Mutating an antibody Fv against a DUF5611 protein

The starting design is an antibody Fv modelled against a DUF5611 domain-containing protein from Thermoplasmatales. Every structure and effect described here is predicted, and none rests on a binding measurement.

Target sequence: MVRDYPVKRNFKTDLETLLSKCRTYDPEANARDGHIFMSVPGLKRIEIYAEGKKIFVTTETDTGYREPEKTVKIYNALIEDLTGYSAKERKKMLTK

Starting design: VH: EVKLVESGGGLVQPGGSLRLSCATSGFTFSSYHMAWVRQPPGKALEWLAFIRNSGNGYTTDYSASVKGRFTISRDNSQSILYLQMNTLRAEDSATYYCARYPTSINKEAYWGQGTLVTVSA VL: QVLMTQTPLSLPVSLGDQASISCRSSQSLEFLEFDDFLEWYLQKPGQSPKLLIYKAINRASGVPDRFSGSGSGTDFTLKISRVEAEDLGVYYCFQTLYPPSTFGGGTKLEIK

Folding the sequences together gives this model.
């Protein structure tokens, strides 16, 4: 499943900018064919790409990881850094 | 075809020990988290113990009801899951199931047929 | 440890009835803003449990479409649109997000 996230007007969505931010969470993050591939504790795989003022994200969960609450915090921080919207702001957008 | 077959159940006195085995086939054993679940007669299912796959370093978790008394382990070369049960009590009497732990993308769950443990004086 | 509360404990029905089973968790099972790691199982007498629903809403392989899961966060429901004899048994909800994983107390679906 692919989740799309809107990006704030003052945030850049070019591959180099996104990859630089991703590498603060996973130094091994890399890009291939315009898509970023990375992992964090609790997520075996995160794939990210941009089209227009949206980013598109696919994840594969490590079901059984010991600290899923830590994973949620890391993921929310990542998406906020990429988009400029907090998890609370994004949840409000999805429920409208 | 994925198969899970438990063995080693039986009658044991309180304070005794048993070792359960779960022979597995039809999948790459070391790639999956594995679990033990029990069900006392006429009662609800109770998750007991969990051992993670190779990617998670084979770490373990236990329910509070068995922590310190039961040990889950795996033999990845033979594809066998174990449950060492020590200091058994009457309330440990149950059918014990071996299970391959679900993944986030797996549409199927796999359980063995169960093995009965009876703890009685 | 996440507490899972099922209601009702027993659900008597006639064949062809609609049935509804509730499961409530002590913590949200929503993960990453779109998936809820809640499963539903059916255990028929003398059998191992069989998966019906994964991620709260998705039917497992071979499960008839009369079974549907709904809910999110802490409140989940399993519905059976037309109960058949093969549906009788005990239904369990099960959370897979927070170790140790935990089952609900079960709901026995039985004939009136």
């Amino acid at each position: 499943m692919v989740r799309d996230y809107p990006v704030k007007r003052n945030f850049k969505t070019d591959l180099e900018t996104l990859l630089s931010k991703c590498r603060t969470y996973d130094p091994e993050a890399n890009a291939r064919d315009g898509h970023i591939f990375m992992s964090v504790p609790g997520l075996k795989r995160i794939e990210i790409y941009a089209e227009g003022k949206k980013i598109f994200v696919t994840t594969e969960t490590d079901t059984g990881y010991r600290e899923p609450e830590k994973t949620v915090k890391i993921y929310n921080a990542l998406i906020e850094d990429l988009t400029g919207y907090s998890a609370k702001e994004r949840k409000k957008m999805l429920t409208k | 075809e994925v198969k899970l077959v438990e063995s080693g159940g039986g009658l044991v006195q309180p304070g005794g020990s048993l070792r359960l085995s779960c022979a597995t086939s039809g999948f790459t054993f070391s790639s999956y988290h594995m679990a033990w679940v029990r069900q006392p007669p006429g009662k609800a299912l109770e998750w007991l113990a969990f051992i993670r796959n190779s990617g998670n370093g084979y770490t373990t978790d236990y329910s509070a009801s068995v922590k310190g008394r039961f040990t889950i382990s795996r033999d990845n070369s033979q594809s066998i899951l174990y449950l060492q049960m020590n200091t058994l009590r009457a309330e440990d009497s149950a059918t014990y199931y071996c299970a391959r732990y679900p993944t986030s993308i797996n549409k199927e769950a796999y359980w063995g047929q169960g093995t009965l443990v009876t703890v009685s004086a | 440890q996440v507490l899972m509360t099922q209601t009702p404990l027993s659900l008597p029905v006639s064949l062809g009835d609609q049935a509804s089973i509730s499961c409530r968790s002590s913590q949200s099972l929503e993960f990453l803003e779109f998936d809820d790691f809640l499963e539903w199982y059916l255990q028929k007498p003398g059998q191992s449990p069989k998966l019906l629903i994964y991620k709260a809403i998705n039917r497992a392989s071979g499960v008839p479409d009369r079974f549907s899961g709904s809910g999110s966060g802490t409140d989940f429901t399993l519905k059976i649109s037309r109960v058949e004899a093969e549906d009788l048994g005990v239904y369990y909800c099960f959370q897979t997000l927070y170790p140790p994983s935990t089952f609900g107390g079960g709901t026995k679906l039985e004939i009136k």

Numbering is sequential along each chain. Antibody residues carry HC (heavy chain) or LC (light chain); unprefixed residues belong to the target.

The heavy chain sits over the target loop that begins at D62. HC H33 and HC N56 hydrogen-bond to D62, and HC R52 to the backbone of G64. The light chain lies alongside, with CDR-L1 against R3 and T61 on strands and P68, T71, V72 and Y75 in a helical region. CDR-L3 meets R66, P68 and E69. The starting design serves as the initial running best.

The first design is LC L32R/E33I, in CDR-L1. The leucine rests against L43, V72 and Y75, while the glutamate hydrogen-bonds to Y5 and, through its backbone, to R3. Predicted binding is much weaker, and the complex cannot be modelled reliably. A charged arginine probably suits that hydrophobic patch poorly, although both mutations may contribute.

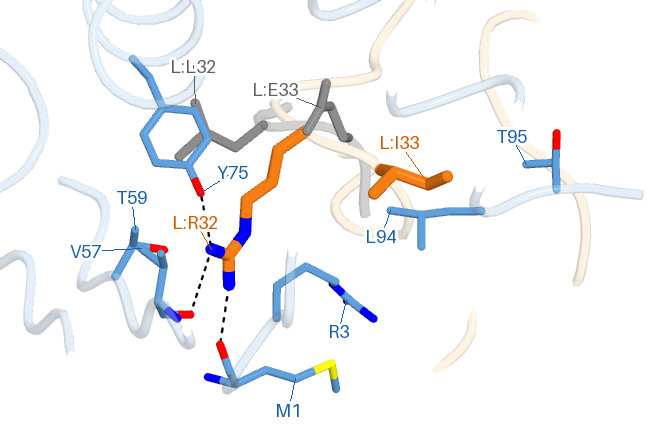
LC L32R/E33I near R3, T59 and Y75, with old side chains gray, new ones orange and target residues blue. Each close-up shows one of several predicted models, with close polar atoms joined by dashes; the discussion ignores those that don't recur across predictions.

Next comes LC F31L/F34E/Y98H. The three original rings touch, respectively, T61, P68, T71 and V72; M1 and R3; and P68 and E69. The design ranks far lower, with no dependable pose. Shrinking or polarizing three contact surfaces together may remove too much packing.

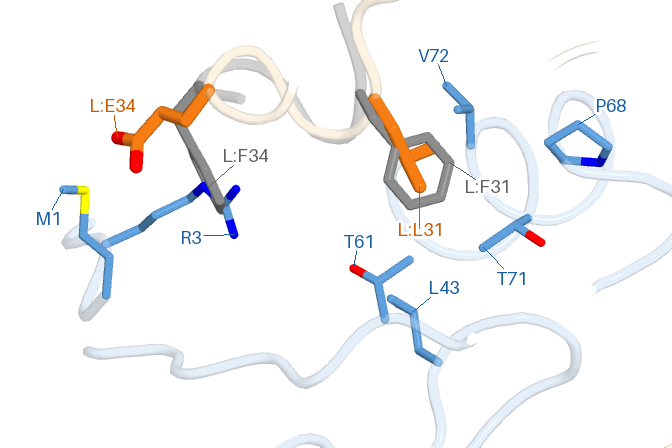
LC F31L/F34E with M1, R3, T61, P68 and V72.

Another design combines HC I105V with LC F31L/F34G. The CDR-H3 isoleucine only grazes E60, while the phenylalanines cover the T61 and helix patch and the M1 and R3 corner. This design is inferior by the score. Its placement is uncertain, so no contacts explain the drop.

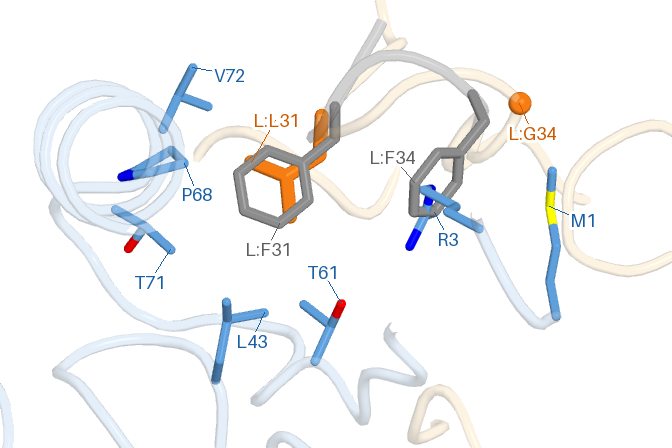
LC F31L/F34G beside M1, R3, T61 and P68.

HC Y101F removes a hydroxyl from a CDR-H3 ring lying against T63 and G64, and LC F31M puts a flexible chain in place of the ring beside T61 and P68. Predicted binding is far weaker. Both mutations look conservative, but without a trustworthy pose neither can be singled out.

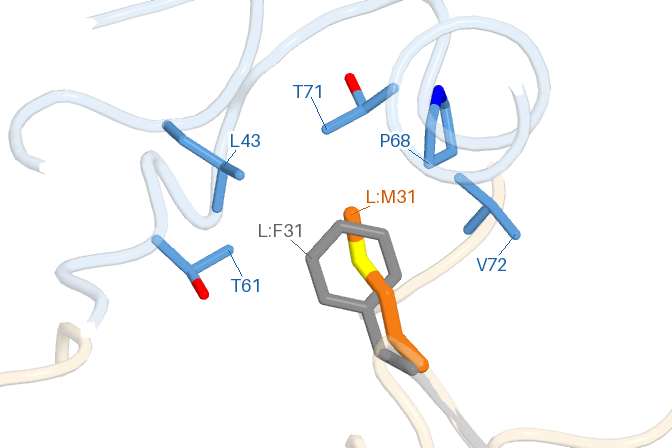
LC F31M among L43, T61, P68, T71 and V72.

HC N56H is then tried with LC F31L/P99K. The CDR-H2 asparagine hydrogen-bonds to D62, the phenylalanine touches T61 and the helix, and the CDR-L3 proline lies against R66 and P68. The design ranks much lower and has no well-defined pose. One possibility is that the bulkier histidine cannot reproduce the bond to D62.

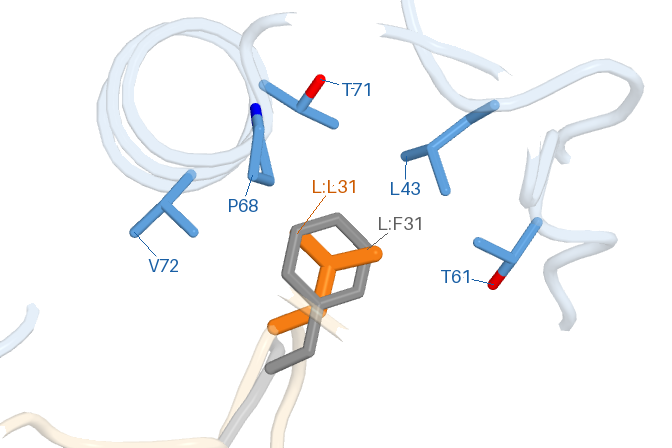
LC F31L facing T61, P68, T71 and V72.

The same pair, LC F31L/P99K, now accompanies HC A109S, whose CDR-H3 alanine has no persistent target contact. The design is superior by the score and becomes the running best. LC L31 retains T61, P68 and V72, LC K99 hydrogen-bonds to the T63 backbone, and HC S109 stays off the target. HC H33 moves its backbone-directed bond from T63 to G64. The contrast with the preceding design suggests that the histidine was harmful, though the serine could also help indirectly.

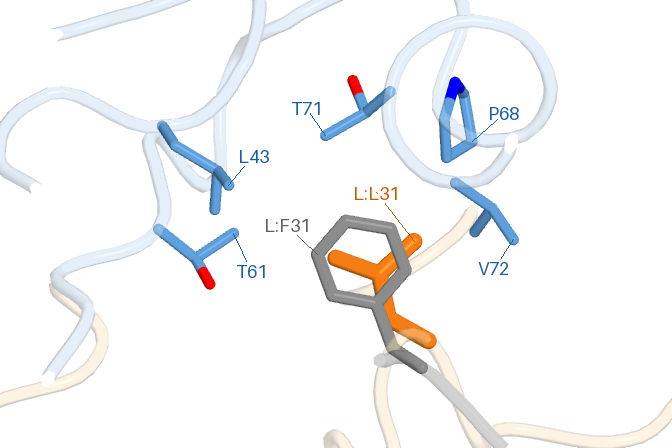
LC F31L with L43, T61, P68 and V72.

On this background comes LC E33P/P100E. The glutamate now forms a salt bridge with R90 besides its bonds to R3 and Y5; the CDR-L3 proline makes no lasting contact. Predicted binding is stronger, and both mutations are carried forward. LC P33 keeps the backbone bond to R3 and rests against it, while LC E100 has no steady partner. The pose shifts: HC H33 trades its bond to D62 for one to T63, and HC F50 moves from G64 to R66. Proline may stiffen CDR-L1 enough to offset the lost salt bridge, but its effect is not isolated.

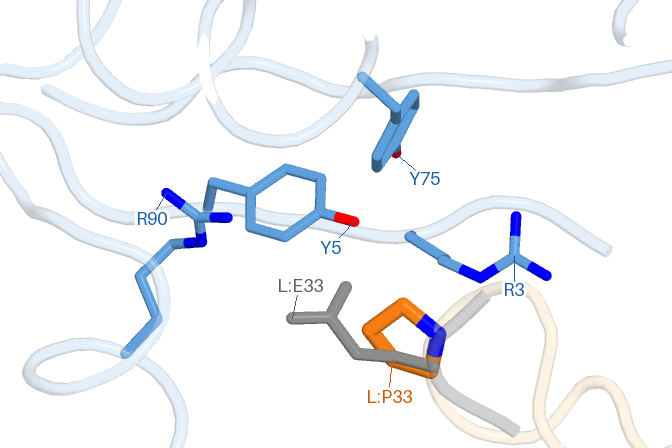
LC E33P near R3, Y5, Y75 and R90.

HC N56Y and LC S101F replace two small polar residues with aromatic ones. The asparagine bonds to D62 and touches G64, and the CDR-L3 serine bonds to R66. The design ranks far below the running best, with no reliable pose. The rings probably crowd the target loop and disrupt those hydrogen bonds.

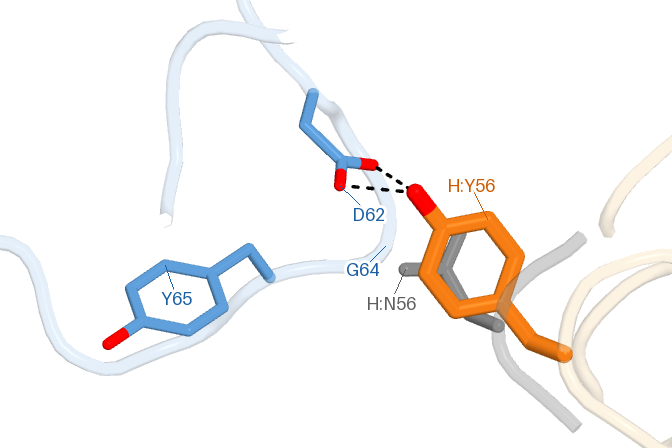
HC N56Y beside D62, G64 and Y65.

HC Y101L is paired with LC E30Q. The tyrosine by now only brushes R66, and the CDR-L1 glutamate has no regular partner. Predicted binding is essentially unchanged, and the running best stays. Neither new residue holds a contact, although LC D35 gains a hydrogen bond to T61. Both positions seem peripheral in this pose.

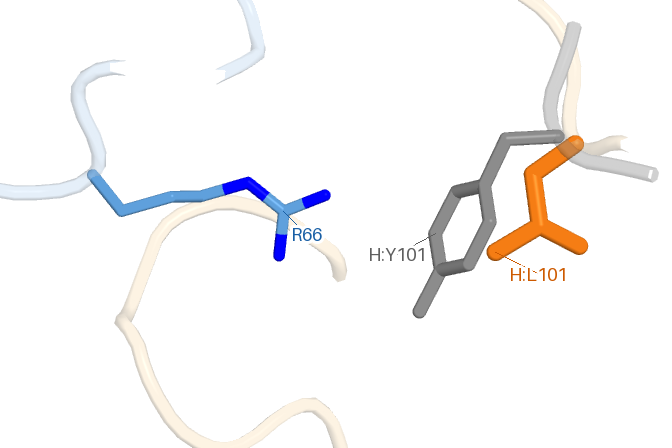
HC Y101L near R66.

The following design carries HC F50D and LC Y98N. The CDR-H2 phenylalanine lies against R66; the tyrosine covers P68 and bonds to R66 through its backbone. The result is markedly inferior by the score. HC D50 forms a salt bridge with R66, but the positive HC R52 also ends up close to that arginine. LC N98 keeps the backbone bond and loses P68. The new charge pair apparently cannot repay the loss of two aromatic surfaces.

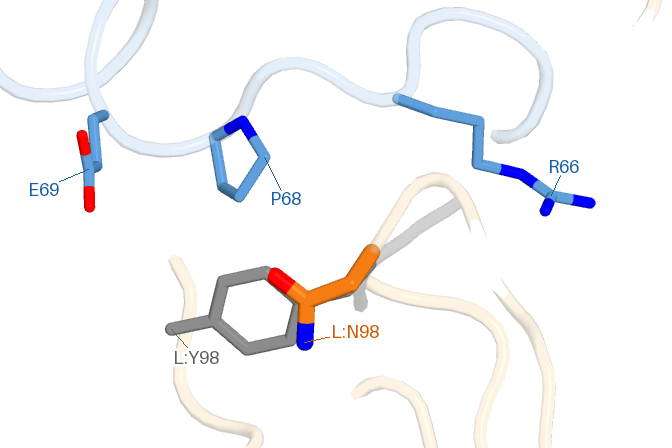
LC Y98N with R66, P68 and E69.

HC F50Q and LC F37T exchange the rings against R66 and T61, respectively, for polar side chains. Predicted binding is much weaker, and the model finds no convincing placement. Lost aromatic packing is again a plausible cause, at either site or both.

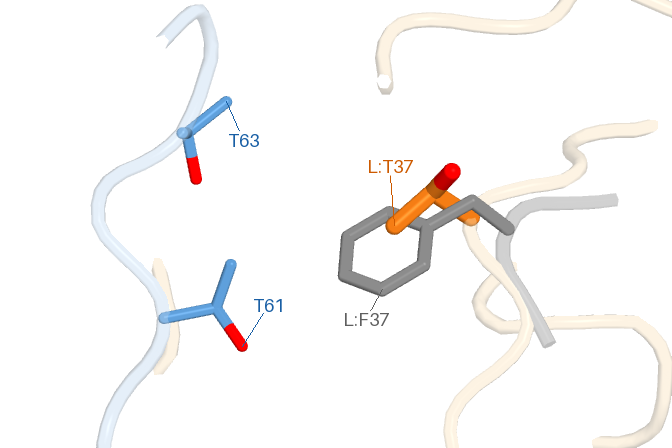
LC F37T near T61 and T63.

LC L31N/P33S alters the leucine touching T61, P68 and T71 and the proline against R3. It ranks far lower. LC N31 hydrogen-bonds to T61 and LC S33 to T59, but their predecessors' packing is gone. LC L32 rearranges, and HC H33 loses its packing with T63 and its bond to G64. The new hydrogen bonds, which must compete with water, seem a poor exchange for nonpolar contact.

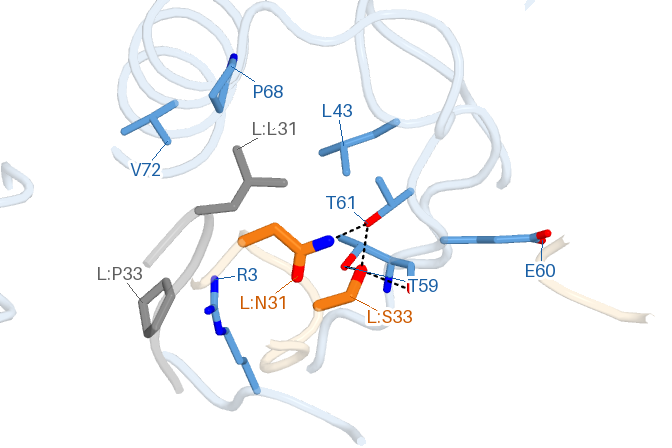
LC L31N/P33S with R3, T59, T61 and P68.

HC P102L is combined with LC F34G. The CDR-H3 proline has no consistent contact, while the phenylalanine now touches M1 and L94. This design ranks higher and becomes the running best. HC L102 remains off the target and LC G34 only skims M1, so contacts do not explain the gain. The same glycine appeared earlier in a lower-ranked design, which suggests that background and accompanying mutations matter.

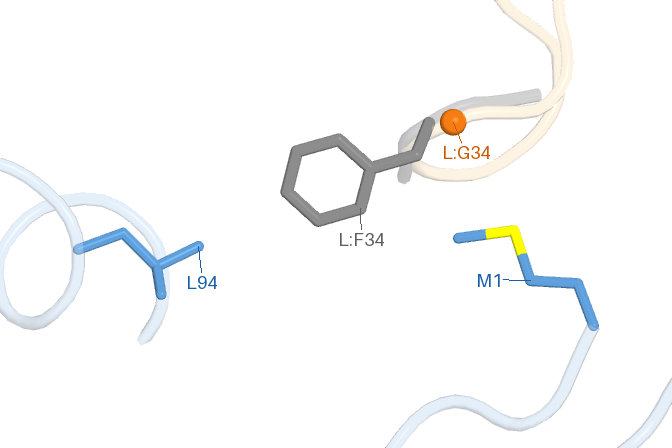
LC F34G near M1 and L94.

HC F50L/N56Q is tested with LC L97R. The phenylalanine meets R66, the asparagine D62 and G64, and the CDR-L3 leucine P68. The design is far inferior by the score, and its pose is unresolved. Glutamine may be too long for the D62 bond, leucine lacks a flat face for R66, and arginine would put charge against the nonpolar P68.

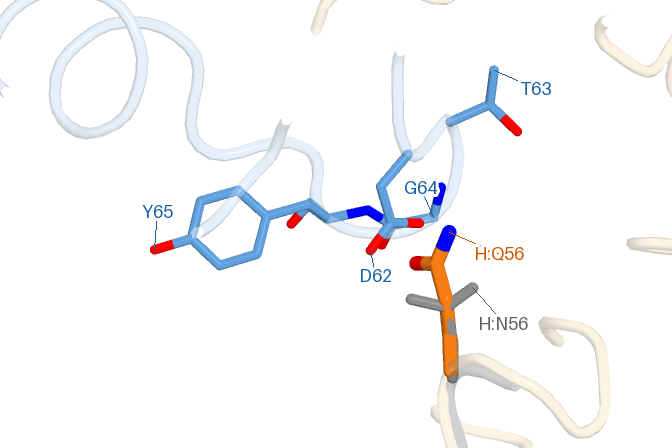
HC N56Q, overlaid on the earlier design's pose, with D62, T63, G64 and Y65.

LC L31F/P33E/K99P restores three starting residues. It replaces the leucine against T61, P68 and T71, the proline whose backbone bonds to R3, and the lysine now lying along E67. Predicted binding is far weaker, with no dependable pose. Residues that fitted the starting arrangement may no longer suit the shifted one.

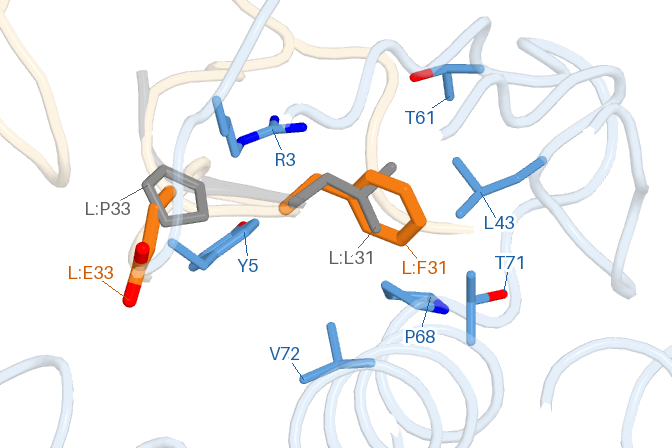
LC L31F/P33E with R3, Y5, T61 and P68.

LC L31D/Y98W changes two residues that touch P68; the leucine also meets T61 and T71, and the tyrosine's backbone bonds to R66. The design ranks much lower and cannot be placed with confidence. Burying an aspartate on this patch is probably costly, and tryptophan may be too bulky.

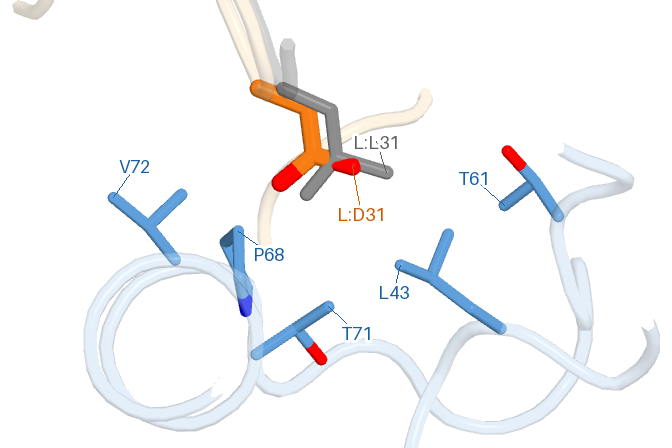
LC L31D, overlaid on the earlier design's pose, with T61, P68, T71 and V72.

The overall best carries HC P102L/A109S and LC F31L/E33P/F34G/P99K/P100E. Its predicted binding is far stronger than that of the starting design, and its interface is modelled with confidence.

Final design: VH: EVKLVESGGGLVQPGGSLRLSCATSGFTFSSYHMAWVRQPPGKALEWLAFIRNSGNGYTTDYSASVKGRFTISRDNSQSILYLQMNTLRAEDSATYYCARYLTSINKESYWGQGTLVTVSA VL: QVLMTQTPLSLPVSLGDQASISCRSSQSLELLPGDDFLEWYLQKPGQSPKLLIYKAINRASGVPDRFSGSGSGTDFTLKISRVEAEDLGVYYCFQTLYKESTFGGGTKLEIK

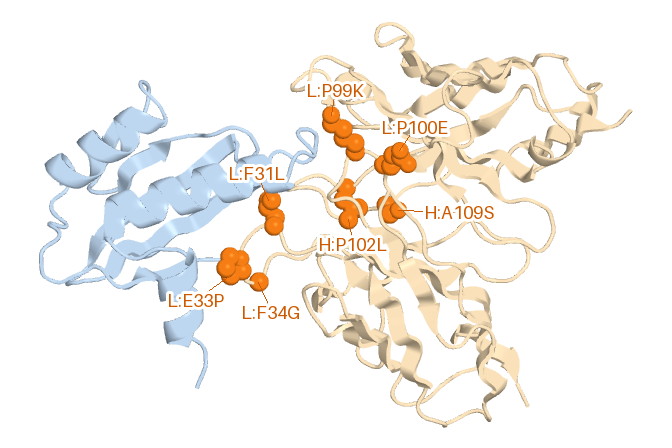
The whole final complex, with the target pale blue, the binder pale orange and side chains that differ from the start as orange spheres.

Because the mutations came in groups, the lessons for single positions are inferences. Along the target loop, the predictions favor compact polar side chains: asparagine at HC 56 for D62, histidine at HC 33 for T63 and G64, and serine at LC 101 for R66. HC R52 also bonds to G64, and HC S104 to E60. R66 appears to prefer an aromatic face at HC 50, together with backbone bonds from LC T96 and LC Y98.

Across the strands and helix, the predictions favor nonpolar packing. LC L31, LC L97 and LC Y98 surround P68, LC F37 covers T61, and LC L32 meets R3, L43, T59 and Y75. Proline at LC 33 keeps a backbone bond to R3, and lysine at LC 99 lies along E67. The models argue against enlarging HC 56, placing charged or polar side chains at LC 31 or LC 32, and giving up the core aromatic contacts for a new hydrogen bond or salt bridge.